User: The target is the archaeal large ribosomal subunit protein uL29: MAILHVDEIRDMTAAEREVELEQLETELLNEKAVLAAGGAPENPGRIGELKRTIARVKTIQREEGDFDE

The starting nanobody, numbered sequentially along its chain, is: QVQLQESGGGLVQAGGSLRLSCAASEHTYRIRLMGWFRQAPGKEREFVAAIMWYVGRTYYADSVKGRFTISRDNAKRTQYLQMSSLKPEDTAVYYCAASETYRGYPDPDEYIYWGQGTQVTVSS

Predicted starting complex, target first:
Amino acid sequence: MAILHVDEIRDMTAAEREVELEQLETELLNEKAVLAAGGAPENPGRIGELKRTIARVKTIQREEGDFDE
Amino acid sequence: QVQLQESGGGLVQAGGSLRLSCAASEHTYRIRLMGWFRQAPGKEREFVAAIMWYVGRTYYADSVKGRFTISRDNAKRTQYLQMSSLKPEDTAVYYCAASETYRGYPDPDEYIYWGQGTQVTVSS
């Protein structure tokens, strides 16, 4: 299940994308820590979806010029 | 496991105000969207309002726009629904809900965590 679609990410402001990226990376770190400790993730597909979503956010940040000041 | 608890419901006169609260039982890295739905007797459950949990963007049903305000406090893991200019038509059980995605905010089927509901009654 997709967490965010491209249209939703593009509708965000630069500040909103930064906040969301930070939270996505935090969630991914937590999911990876569960696996490293030998646990089973609640949703096995979520790590993959998190990785794809993070990549989309970073791509759109560059396309929108979020870091251009 | 995330559990949601509503509070703040009650009886209020038309034209009055009421503030609903919904607290989450634990930290929720997966929650992206929180919202409110309501259901009157004999009617379908309807979307009221939603908030993007981290970024704070809000959405409202046309029937409540300008009268209701959704907000949240991430540190307290709590969302709020401030209801003003209440009408008898607002009488319903109000449900707090949460989703792990942002898409489909008016669709109750996209929400996976639900509170038990709190009754709001608006008398004339």

Expert: Every structure and binding outcome here is computed rather than measured.

User: Do the binder swaps Y29D, R30E and Y54S weaken or strengthen its grip?

Expert: They are predicted to weaken it, so the starting design remains the current lead. Originally, Y29 rests against target E27 and N30, R30 forms salt bridges with target E31 and E42, and Y54 meets target Q23. The variant cannot be placed reliably, but two new acids near those glutamates plausibly cause repulsion.

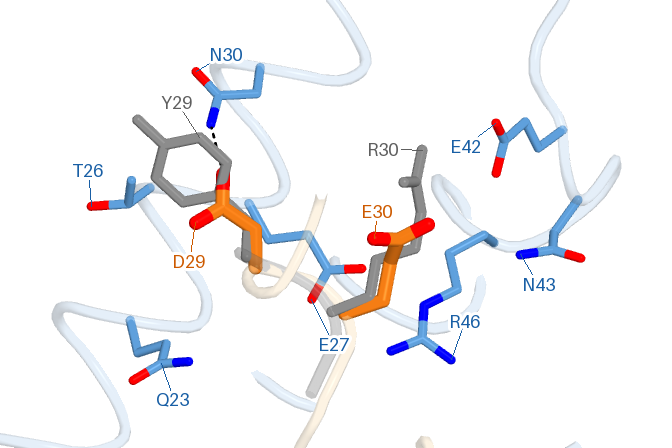
R30E and Y29D near target E27, N30, E42 and R46, with old side chains gray, new ones orange and target residues blue. These views use one predicted model apiece and draw its polar contacts as dashes; the text goes by what most predictions agree on, which may be fewer bonds.

User: Does the R30K, Y54K, Y102E variant hold onto the target as well as before?

Expert: No, it is predicted to hold less well, with no dependable pose. In the lead, Y102 of CDR3 pairs its backbone with target I3, lies against L4 and hydrogen-bonds to E20. Glutamate there could repel E20, though either lysine may also contribute.

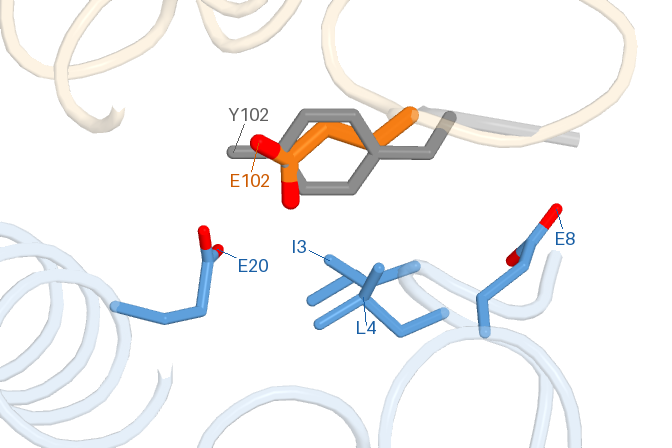
Y102E beside target I3, L4, E8 and E20.

User: Would the binder bind better or worse after R57Y and Y102L?

Expert: Worse, by prediction. R57 in CDR2 makes a salt bridge with target E16 and a hydrogen bond to the backbone of D11. The variant's placement is uncertain, but tyrosine cannot supply that charge, and leucine lacks the ring and hydroxyl of Y102.

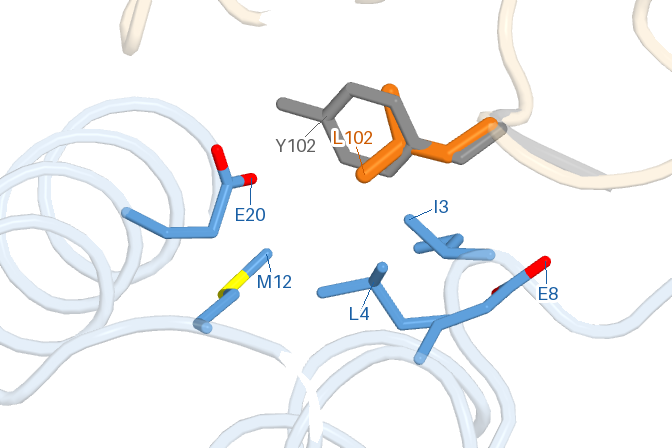
Y102L, laid onto the earlier design's pose, near target I3, L4 and E20.

User: Is the Y54F, T101I variant worse at binding than the current lead?

Expert: No, it is predicted to be far better, and becomes the lead. F54 keeps the contact with target Q23, while I101 reaches target M1 as well as I3, although binder E100 loses its salt bridge to target R46. Fuller hydrophobic cover of the target's N-terminus may help, but neither swap is tested alone.

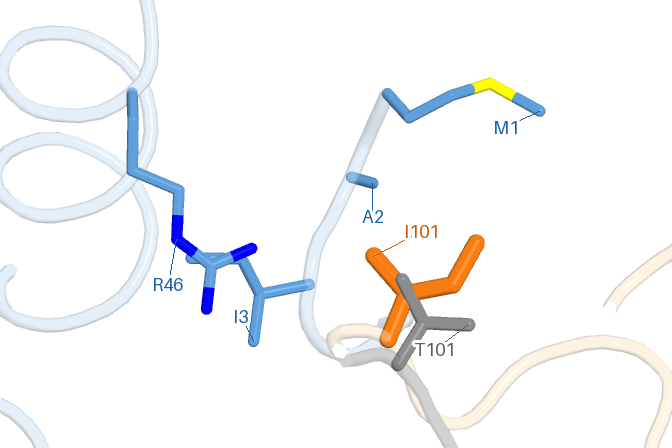
T101I beside target M1, A2, I3 and R46.

User: What would you expect from R30G, F54Y and I101T?

Expert: Expect weaker binding. G30 makes a backbone hydrogen bond to target E27 but gives up arginine's links to target E31 and R46. Y54 adds a hydrogen bond to target Q23, whereas T101 loses steady contact with target M1 and I3, consistent with that patch preferring isoleucine.

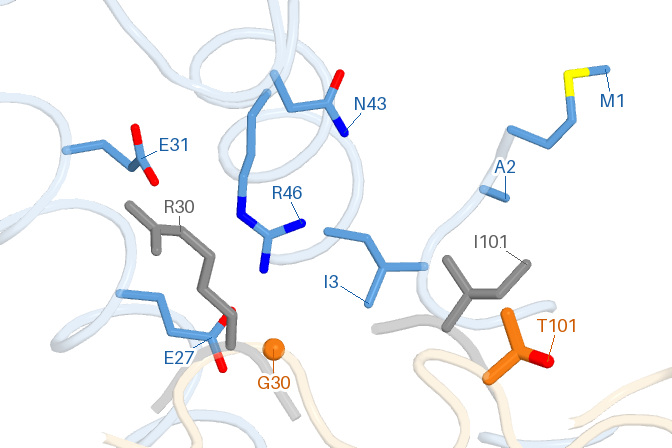
R30G and I101T with target M1, I3, E27, E31 and R46.

User: Do R30N and I101F improve affinity?

Expert: No, predicted affinity drops. Binder N30 only grazes target E27 and R46, which arginine engages. F101 still covers target M1 and I3, but neighboring E100 and Y102 lose their backbone hydrogen bonds to the target, suggesting that the ring displaces the loop.

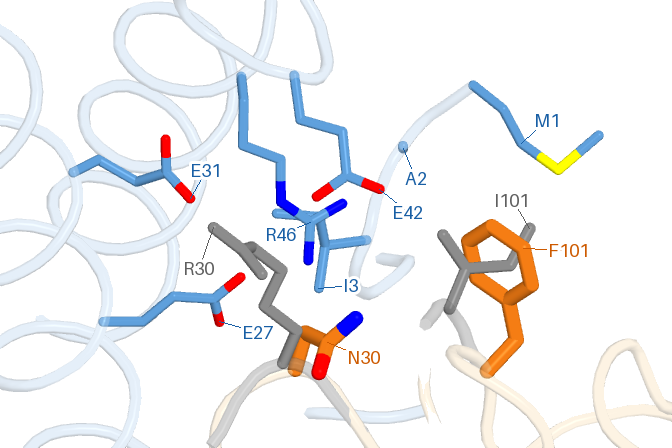
I101F and R30N with target M1, I3, E27 and R46.

User: Do V55I and R57L weaken or strengthen the grip?

Expert: They weaken the modelled grip greatly. I55 adds target M12 to valine's contacts with E16 and V19. L57, however, forfeits the salt bridge to target E16 and the hydrogen bond to D11, and the extra packing apparently cannot compensate.

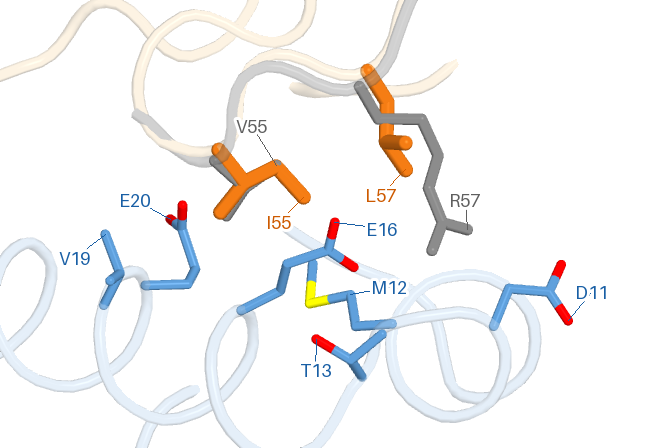
V55I and R57L near target D11, M12, E16 and V19.

User: Does the R32N, E100H, Y102V variant hold on as well as the lead?

Expert: No, it is predicted to hold far less well, and no trustworthy pose emerges. In the lead, R32 bridges target E20 and E27, E100 has a backbone hydrogen bond with target R46, and Y102 lies against target L4. Losing the arginine's charge and the tyrosine's bulk could both matter.

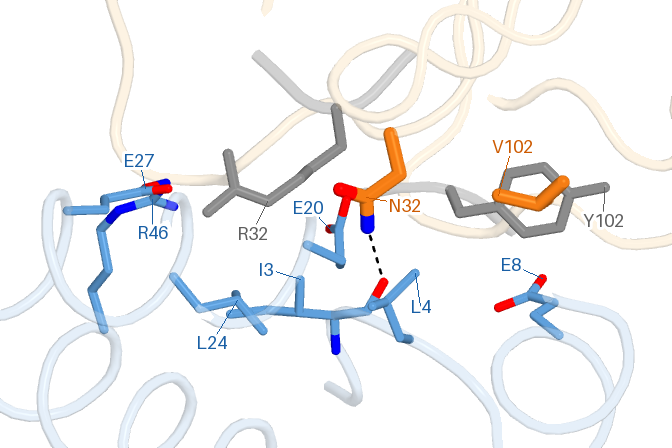
R32N and Y102V among target I3, L4, E20 and E27.

User: Would binding be better or worse after M52I, R57H and R103D?

Expert: Far worse, the prediction says, and the binding arrangement is unresolved. M52 only brushes target M12, but R57 pairs with target E16 and R103 leans on target H5. Removing two arginines and adding an acid probably suits this acidic surface poorly.

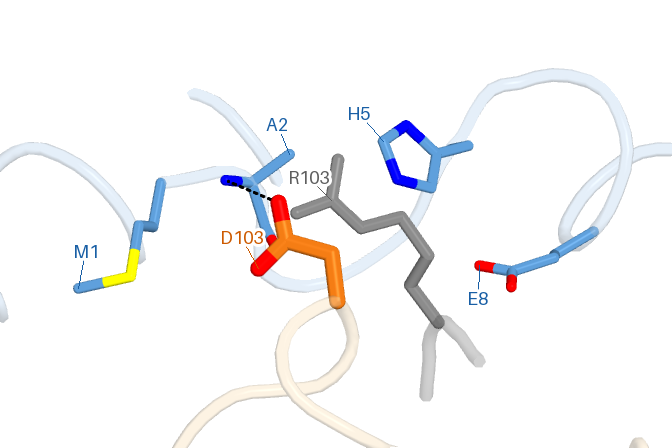
R103D near target M1, A2, H5 and E8.

User: Is the R30N, G104L variant worse than the current lead?

Expert: No, it is predicted to be better, and both swaps carry forward. Where glycine has no lasting contact, L104 nestles against target E8 and D11, with a backbone hydrogen bond to E8. Binder N30 loses the salt bridge to target E31 but keeps contact with E27 and R46. Elsewhere, E100 regains its salt bridge and R103 bonds to the backbone of target A2. The broader CDR3 footprint may explain the gain.

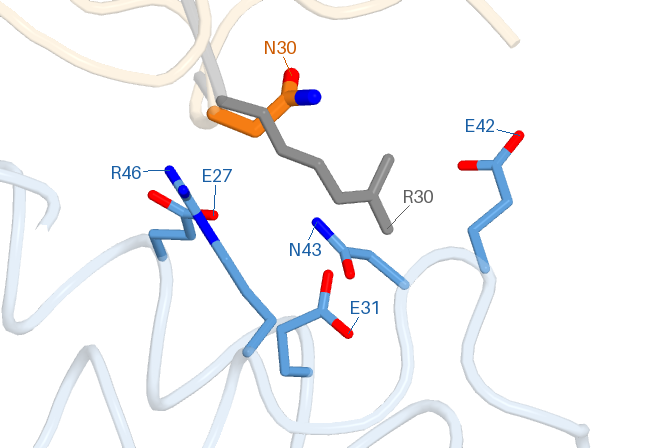
R30N near target E27, E31 and R46.

User: What should I expect from binder swaps N30S, I101L and R103L?

Expert: Expect much weaker binding. S30 keeps the bond to target R46 but leaves E27, and L101 still touches target M1 and I3. L103 stays against target H5 yet loses arginine's hydrogen bonds to the backbone of A2 and I3. L104's bond to target E8 also goes, so CDR3 is probably less securely pinned.

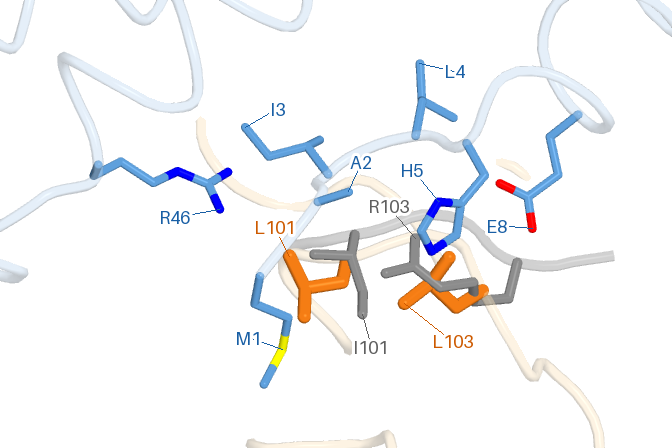
R103L and I101L beside target M1, A2, I3 and H5.

User: Does affinity improve with Y29Q and Y102H?

Expert: No, computed affinity drops sharply. Y29 lies across target E27 and N30, whereas Q29 scarcely reaches E27. H102 preserves tyrosine's contacts with target I3, L4 and E8, though R103 loses its bond to I3. Reduced aromatic surface at either position could be responsible.

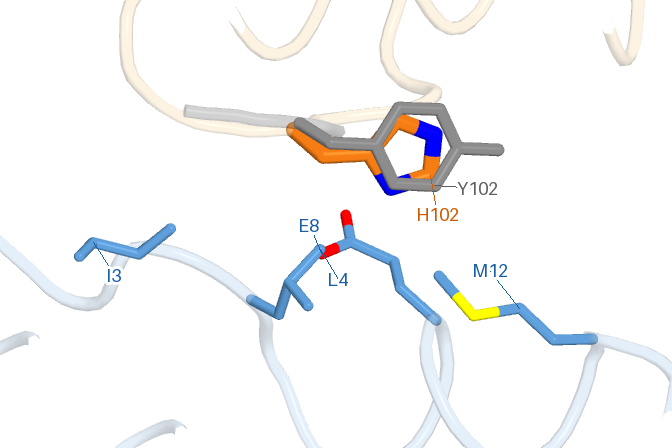
Y102H beside target I3, L4, E8 and M12.

User: Is the grip weakened or strengthened by I101L and R103Y?

Expert: Greatly weakened, in the prediction. L101 keeps isoleucine's contacts with target M1 and I3. Y103 rests on target H5 and E8 but lacks arginine's hydrogen bonds to the backbone of A2 and I3. Binder E100 and L104 also lose their bonds to target N43 and E8, and V55 leaves target V19. The missing arginine may loosen CDR3, though I101L accompanies both this swap and R103L and could share the blame.

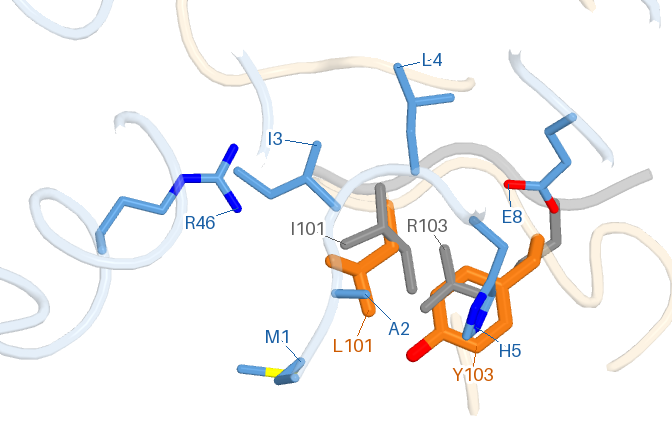
R103Y and I101L beside target M1, A2, I3, H5 and E8.

User: Does the V55L, P106D variant still hold on as well?

Expert: No, it is predicted to hold far less well. L55 adds contact with target M12, and position 106 has no stable partner before or after. Y102 shifts from target E8 to E20, while R32 loses target L24 and R103 its bond to target I3. Extra bulk at 55 or losing proline's rigidity might disturb the fit, but the contacts don't settle it.

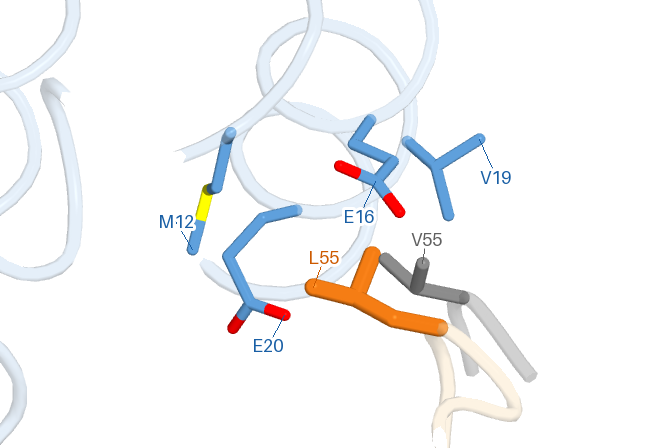
V55L near target M12, E16, V19 and E20.

User: Would the binder bind better or worse after Y105R, P108S and E110I?

Expert: Better, according to the prediction, and this variant becomes the lead. None of these CDR3 positions steadily touches the target, before or after. L104 gains target D7, while binder N30 slips off target E27. The contacts explain little; a more positive charge or an altered loop shape may help.

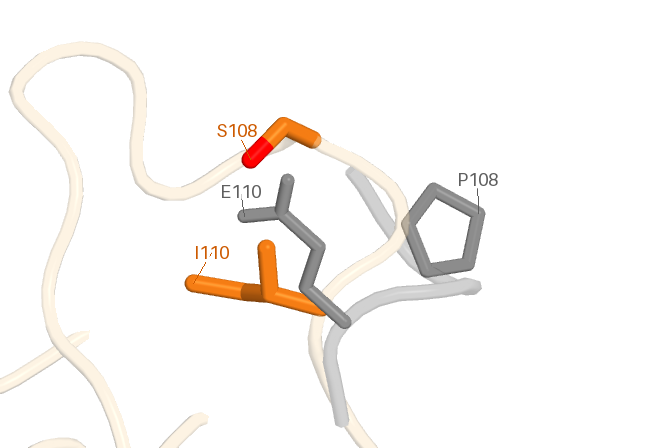
E110I and P108S, with no target residue close enough to be drawn.

User: Is the I101M, L104H variant worse than the current lead?

Expert: Yes, it is predicted to be worse. M101 adds target A2 to M1 and I3, and H104 keeps leucine's contacts while adding a hydrogen bond to target D11. These gains don't explain the decline; methionine's flexibility or the cost of burying histidine might outweigh them.

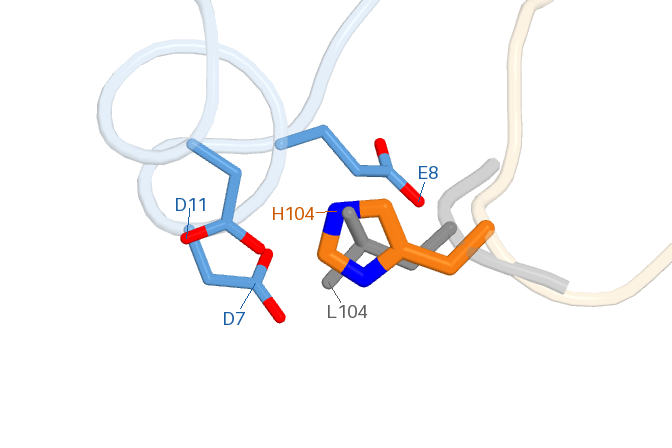
L104H beside target D7, E8 and D11.

User: What would you expect from R57K and L104Y?

Expert: Expect weaker binding. R57 forms salt bridges with target D11 and E16, which K57 hardly reaches, suggesting that charge alone is insufficient. Y104 still meets target E8 and D11 but loses D7 and the backbone hydrogen bond to E8.

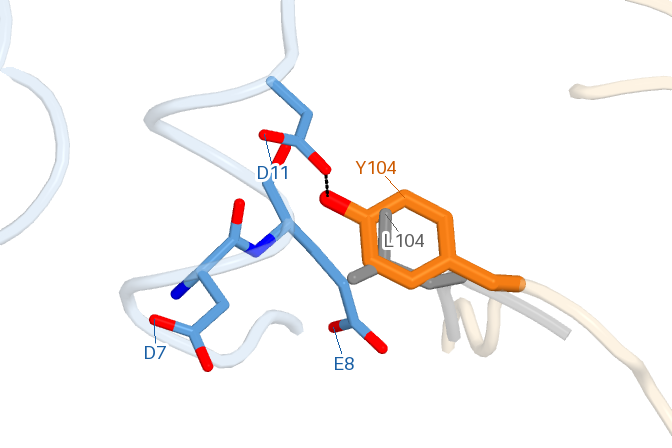
L104Y beside target D7, E8 and D11.

User: Which design is best overall?

Expert: The one carrying R30N, Y54F, T101I, G104L, Y105R, P108S and E110I, predicted to bind far better than the start, with a confidently modelled interface: QVQLQESGGGLVQAGGSLRLSCAASEHTYNIRLMGWFRQAPGKEREFVAAIMWFVGRTYYADSVKGRFTISRDNAKRTQYLQMSSLKPEDTAVYYCAASEIYRLRPDSDIYIYWGQGTQVTVSS

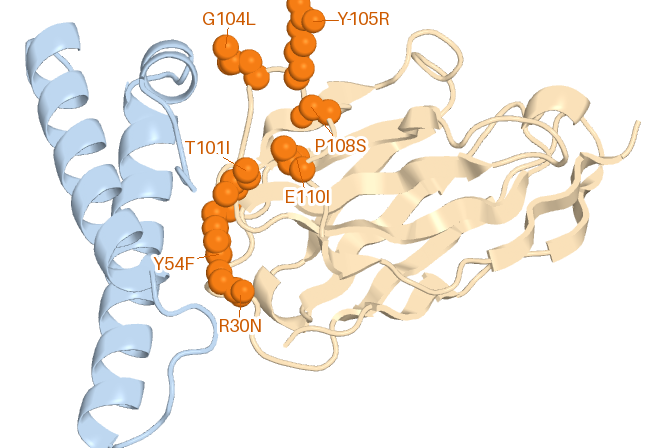
The final complex, with the target pale blue, the binder pale orange and side chains that differ from the start as orange spheres.

User: What does this target want from a binder?

Expert: The predictions favor a CDR3 fitted along the target's N-terminus: isoleucine at 101 against M1 and I3, tyrosine at 102 pairing backbones with I3, arginine at 103 bonding to the backbone of A2 and I3, and leucine at 104 against D7, E8 and D11. They also favor complementary charges, with binder R32 facing E20 and E27, R57 facing D11 and E16, and E100 facing R46. Aromatic rings at binder 29 and 54 and a compact valine at 55 cover the target helix, while position 30 can do without arginine.

Because the swaps come in groups, individual roles remain inferences. Still, the predictions argue against adding acids near the target's glutamates, replacing binder arginines 32, 57 or 103, or assuming that a bulkier side chain with more contacts will bind better.